Shaping a nanobody against an McjB-like protein

Our target is an actinomycete protein that contains the C-terminal domain of McjB, the microcin J25-processing protein.

Its sequence is: MTTPSALVRPSDVPFPRRLAARLALAVAFPLALLPPHRLRAVLAVLRRGAAPASYERAGAARRAVCAVSLYCAGPRGCLPRSLGTALLCRFGGCWPTWCTGVRKVPPFSAHAWVEAEGRPVDEGVPDDYFGRLLTVAPGPSPRKRPLP

The binder is a nanobody, numbered sequentially along its chain, and it starts as: EVQLLESGGGLVQAGDSLRLSCAASGRTDSIEVMGWFRQAPGKEREFVAAIFWINDSTYYADSVKGRFTISRDNAKNTVYLQMNSLKPEDTAIYYCAAIRRVFGPNVDYPFEYDYWGQGTQVTVSS

Predicted structure:
């Protein structure tokens, strides 16, 4: 079954964004081969210095990843999709919360996704749909103070 | 290659408890999920419980929730199924199984599991 995100066509994403997404996936696919504990450690390093991603930026990154990879757009591609999304955000100086979790009701399956502004990005499920396994949230980052 | 060996089955009376063990050997560093399944005569193999290796998250079939507990001893690569308040309908061959990957599989579906033990018989008399 194809989700709405699986229908994003390459022509809907500008060429420079498609190229960046392909570069992010060139890193994401090898990372996806790591055992989860090592993957978490690598991501914890990679997130350093990045500001929290906005929902809009994380969503745009996710759409770009799905536009260049049918595998990532499909039901078996959640891990490289989530990693590619986070890495593409990182190229732009930000980081979404990278999440993994298991459905709380049958069928029990592990899923990987990203969150921004406290909620799942384009997953089409309620915020409490998954029981969490691992997360890698943004680290400390400088942010502009509001002017007095 | 991973090999799984179940033990602890037997004949008990309704209301009794039993603890099943499943020892994993071989390339056990590749295991991400372990589960218990059971098959009664004339029925399909059904999900009982699963545990995720990464954080010990546990999941149960509704029919055993509150009575059965899955747990593990990481140092011994062993998974346990504590079965309390046993009923005659729990009578089955119990199988231990393992999955090498976390993402993609529905861990309550038998066909997702890469490795299986040979099973241990549990019989609950009324």
């Amino acid at each position: 079954m194809t989700t709405p995100s699986a229908l994003v066509r390459p022509s809907d994403v500008p060429f420079p964004r498609r190229l960046a997404a392909r570069l992010a996936l060139a890193v994401a696919f090898p990372l996806a081969l790591l055992p989860p504990h090592r993957l978490r450690a690598v991501l914890a390093v990679l997130r350093r210095g990045a500001a929290p991603a906005s929902y809009e930026r994380a969503g745009a990154a996710r759409r770009a990843v799905c536009a260049v990879s049918l595998y990532c757009a499909g039901p078996r591609g959640c891990l490289p999709r989530s990693l590619g999304t986070a890495l593409l955000c990182r190229f732009g100086g930000c980081w979404p919360t990278w999440c993994t979790g298991v459905r709380k009701v049958p069928p029990f399956s592990a899923h990987a996704w990203v969150e921004a502004e406290g909620r799942p990005v384009d997953e089409g499920v309620p915020d409490d749909y998954f029981g969490r396994l691992l997360t890698v949230a943004p680290g400390p980052s400088p942010r502009k103070r509001p002017l007095p | 290659e991973v090999q799984l060996l179940e033990s602890g089955g037997g004949l008990v009376q309704a209301g009794d408890s039993l603890r099943l063990s499943c020892a994993a050997s071989g390339r056990t560093d590749s295991i991400e999920v372990m589960g218990w399944f059971r098959q009664a005569p004339g029925k399909e193999r059904e999900f009982v419980a699963a545990i995720f290796w990464i954080n010990d998250s546990t999941y149960y079939a509704d029919s055993v929730k509150g009575r059965f507990t899955i747990s593990r001893d990481n140092a011994k690569n062993t998974v346990y199924l504590q079965m309390n308040s046993l009923k005659p309908e729990d009578t089955a061959i119990y199988y231990c199984a393992a999955i090498r990957r976390v993402f993609g599989p529905n861990v309550d579906y038998p066909f997702e599991y890469d490795y299986w033990g040979q099973g241990t018989q549990v019989t609950v008399s009324s």

The site combines helices, strands and loops. On the target, the helices contribute residues such as P36, H37 and L79, the strands include T100 to R103, S109 to A112 and R132 to L134, and a loop carries P106, P107 and F108. The nanobody meets this surface mainly with its CDR2 and CDR3 loops. All the complexes we will discuss are computer models, so every binding outcome is a prediction rather than a measurement.

We begin with S57A in CDR2, and the result is a large predicted loss. The serine only grazes the target's R132 and L133, while alanine keeps just a faint touch on L133. So little contact hardly explains the drop. Perhaps the missing hydroxyl helps organize the binder's own loop.

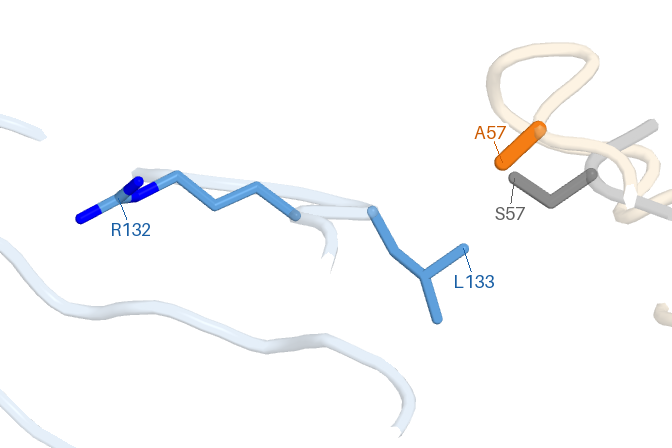
S57A beside target R132 and L133, with the old side chain in gray, the new one in orange and target residues in blue. These views use one predicted model apiece and draw its polar contacts as dashes; the discussion ignores those that don't recur across predictions.

Next, V102Y in CDR3 is expected to be a much weaker binder. The valine rests against the target's P36, whereas tyrosine lies against A110 instead. Over in CDR2, N55 also loses its hydrogen bond to the backbone of target R132. The larger ring may be hard to accommodate without shifting the binder.

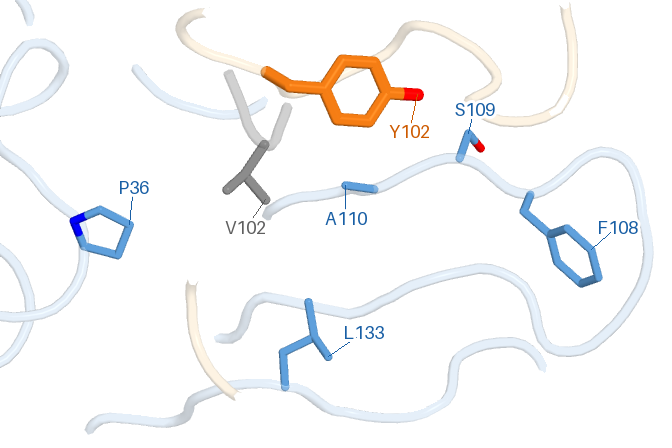
V102Y with target P36, F108, S109, A110 and L133.

Y109R, also in CDR3, ranks far lower. Tyrosine lies against the target's P107, and arginine finds no lasting partner. The binder's N106 picks up contact with target S109, evidently without making up the difference. Aromatic rings pair well with proline, and a flexible, charged chain is probably a poor substitute.

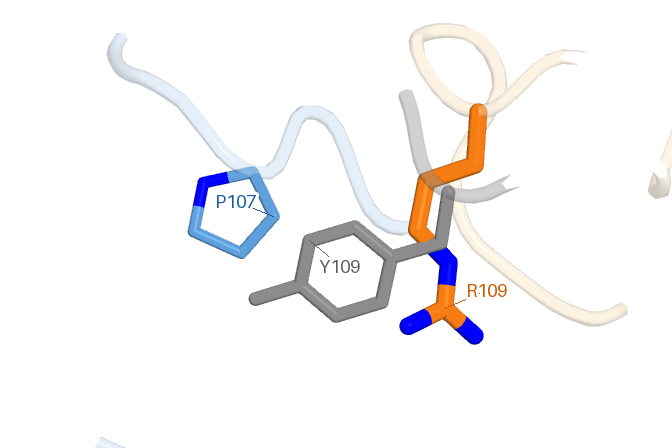
Y109R near target P107.

With N55Y in CDR2, predicted affinity is essentially unchanged. Asparagine bonds to the backbone of target R132 and touches L133. Tyrosine instead hydrogen bonds to T100 and spreads across T100, V102, L133 and L134. Meanwhile the binder's E32 loses target P36, its F52 loses L133, and its I54 loses L134. The gains and losses appear to cancel, so we keep the starting design.

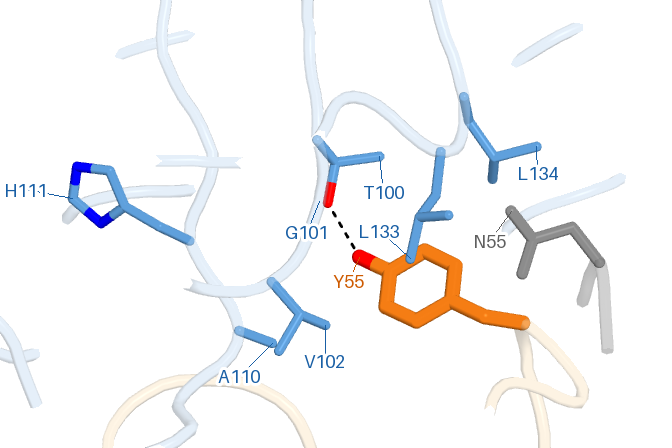
N55Y among target T100, G101, V102, A110, H111, L133 and L134.

F103I is predicted to bind far more weakly. This CDR3 phenylalanine nestles among the target's L79, T100, A110, H111 and A112, and isoleucine reaches only L79 and T100. Nearby, the binder's P105 gains a backbone hydrogen bond with target A110, and its N106 trades contact with P107 for a hydrogen bond to S109. The new bonds seem unable to replace a broad ring filling that space.

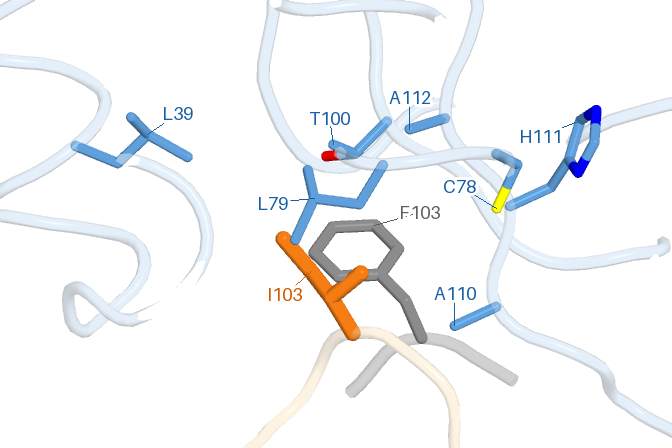
F103I with target L39, C78, L79, T100, A110, H111 and A112.

For R101W in CDR3, predicted affinity is lower. Neither arginine nor tryptophan holds a steady contact with the target, so the contacts leave this result unexplained. Adding a large hydrophobic group does not in itself add interface.

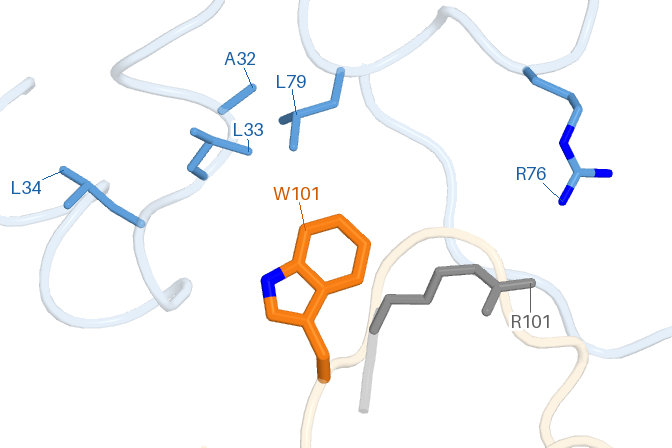
R101W near target A32, L33, L34, R76 and L79.

D108E brings a large predicted loss. The CDR3 aspartate sits against the target's P107 and F108 and hydrogen bonds to the backbone of F108. With glutamate, the binder cannot be placed reliably, so we cannot say which contacts survive. The charge is the same, which suggests that the precise fit of the shorter side chain matters.

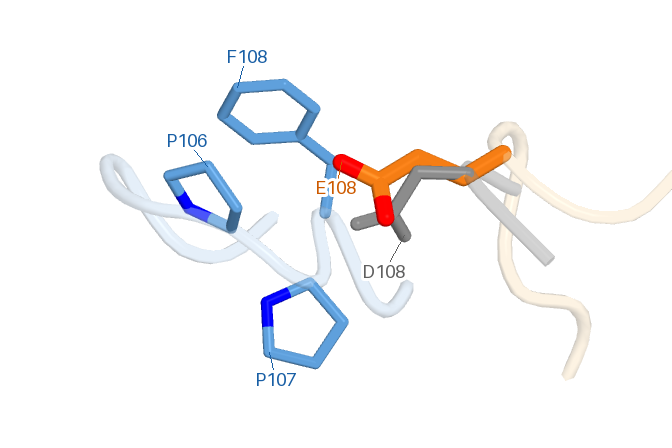
D108E with target P106, P107 and F108.

Back in CDR2, S57F ranks far below the best design so far. Where serine merely brushes the target, phenylalanine makes real contact with its V102 and L133. The binder's Y59 and G104 gain hydrogen bonds to the backbone of target R103 and A110, respectively, while N55 loses its bond to R132. The interface looks richer yet fares worse, possibly because this position needs the small polar side chain that alanine also lacks.

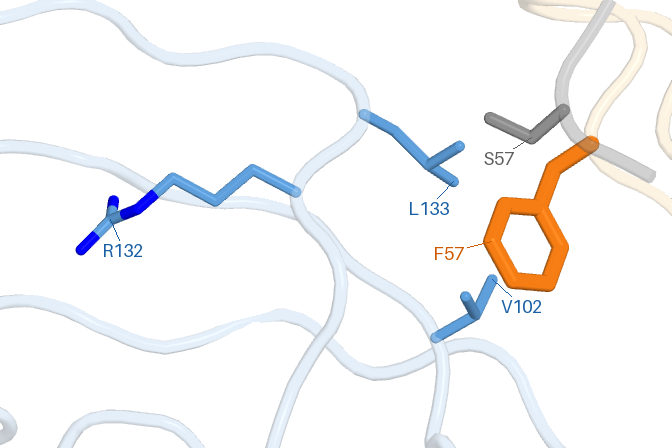
S57F beside target V102, R132 and L133.

F52L is expected to be a far weaker binder. This CDR2 phenylalanine covers the target's hydrophobic V102 and L133, and with leucine no dependable arrangement of the complex emerges. Leucine is hydrophobic too, so the likely missing ingredient is the size and flat face of the ring.

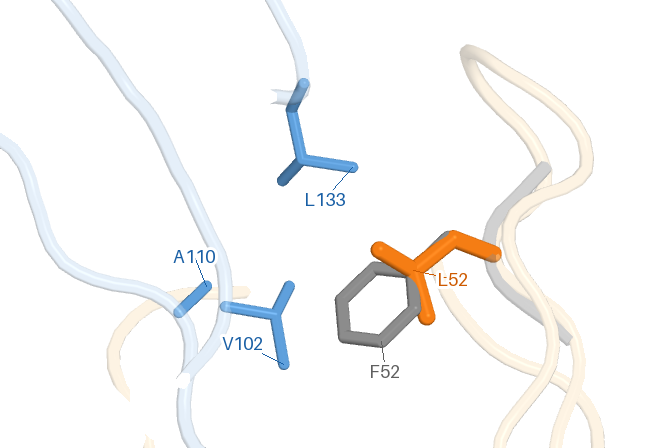
F52L laid onto the earlier design's pose, with target V102, A110 and L133.

We return to CDR3 with F103V, which is predicted to bind more weakly. Valine keeps the target's L79, H111 and A112 but gives up the ring's contacts with T100 and A110. The binder's G104 and P105 form backbone hydrogen bonds with A110, and N106 meets S109. However, N55 loses its bond to R132, and V107 stops leaning on F108. Valine costs less than the larger isoleucine, so size alone is not the explanation, but both results point to a preference for the ring.

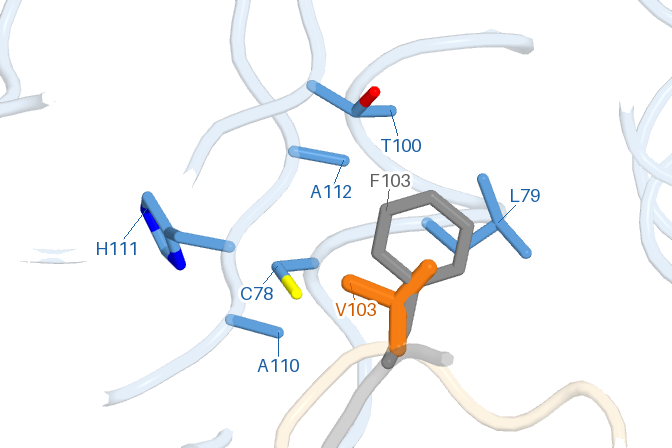
F103V with target C78, L79, T100, A110, H111 and A112.

E112D, further along CDR3, ranks higher. Neither glutamate nor aspartate makes steady contact with the target, so the interface offers no direct explanation. The shorter acid might help the loop hold its shape. We carry this change forward, and it defines the best design so far.

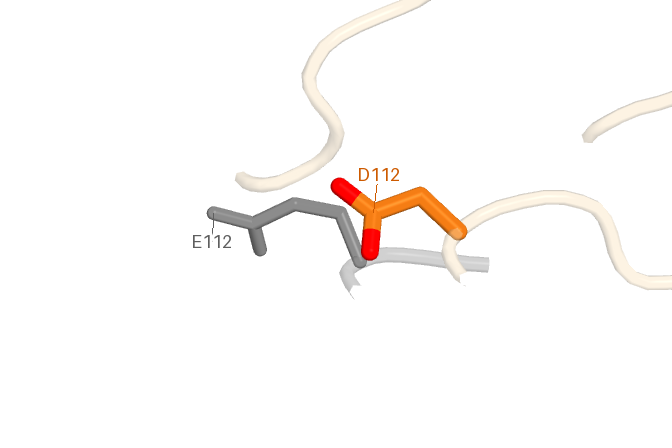
E112D, with no target residue close enough to be drawn.

On that background, D108P has a much lower predicted affinity. Aspartate holds the target's P107 and F108, while the proline variant yields no trustworthy pose. Proline has no side chain or backbone hydrogen-bond donor, and it constrains the loop. Taken with the glutamate result, this suggests that the position depends on aspartate's particular geometry.

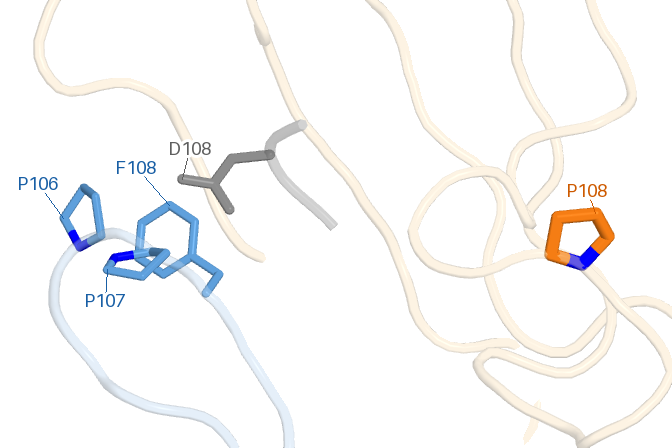
D108P laid onto the earlier design's pose, with target P106, P107 and F108.

S57T gives a predicted loss. Threonine skims the target's R132 and L133 just as serine does, so the contacts do not distinguish them. The drop is milder than the earlier ones with alanine and phenylalanine. That fits a position that benefits from a hydroxyl but tolerates extra bulk poorly.

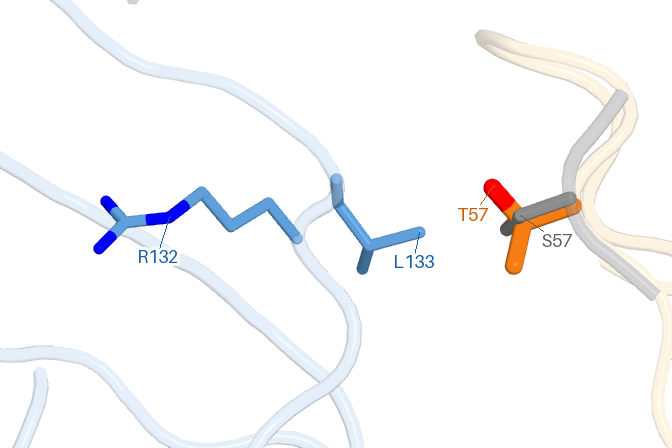
S57T beside target R132 and L133.

I54T in CDR2 is predicted to bind much more weakly. In the best design so far, isoleucine spans the target's H37, R40 and L134, and threonine retains only L134. Both side chains are branched, but the shorter, more polar one apparently cannot bridge across to the helix.

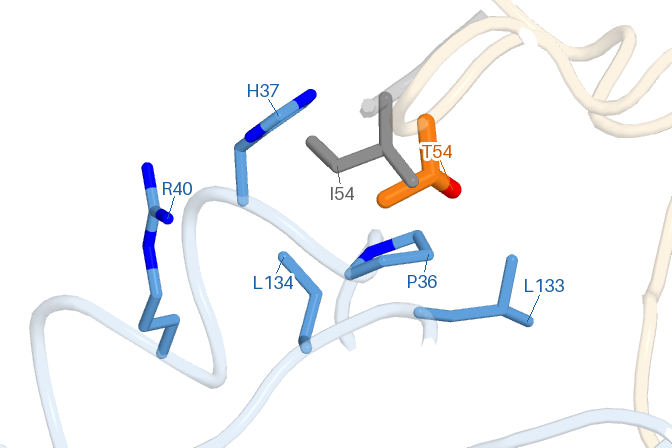
I54T with target P36, H37, R40, L133 and L134.

P105Y in CDR3 is expected to be a stronger binder. Proline only brushes the target's F108 and S109, whereas tyrosine lies against R76 and makes a backbone hydrogen bond with A110. The binder's F52 and V102 also gain contact with A110, and I54 gains P36. N55, though, lets go of L133 and loses its bonds to the backbone of R132 and L133. Backbone bonds to A110 also appear in designs that rank lower, so the benefit may owe more to the ring meeting arginine, a favorable pairing, while F103 stays in place. We keep this change.

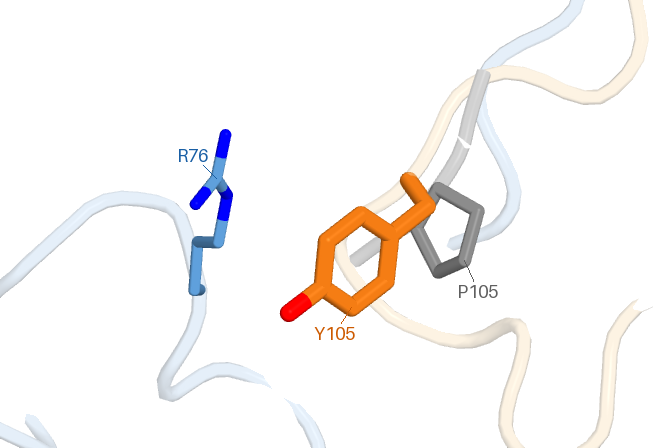
P105Y with target R76, the old binder laid onto the new pose.

The best design overall is therefore E112D+P105Y. It is predicted to bind far more tightly than the starting nanobody, and its interface is modeled with confidence.

Its sequence is: EVQLLESGGGLVQAGDSLRLSCAASGRTDSIEVMGWFRQAPGKEREFVAAIFWINDSTYYADSVKGRFTISRDNAKNTVYLQMNSLKPEDTAIYYCAAIRRVFGYNVDYPFDYDYWGQGTQVTVSS

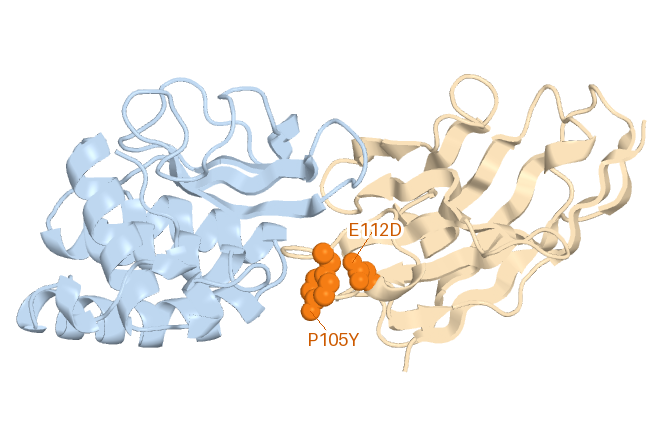
The whole final complex, with the target in pale blue, the binder in pale orange and the side chains that differ from the start as orange spheres.

So what does this target want from a binder? The predictions favor aromatic rings at several places: F103 against the target's L79 and neighboring strands, F52 over its V102 and L133, Y109 on its P107, and Y105 beside its R76. They favor a hydrophobic I54 reaching from the target's helix to L134, and a compact valine at binder position 102. The binder's F47 and Y59 also contact target F108, though neither is varied here.

The polar preferences are just as specific. The models favor D108 on the target's P107 and F108, within a CDR3 stretch that hydrogen bonds along F108, S109 and A110. They also favor serine at binder position 57 and aspartate at 112, despite little or no target contact, while position 55 accepts either asparagine or tyrosine.

What the predictions discourage is replacing the rings at binder positions 52, 103 and 109 with nonaromatic side chains, altering D108, making position 54 smaller and polar, or putting large rings at 57, 101 or 102. Against this target, new contacts seem to help only when the existing anchors keep their fit.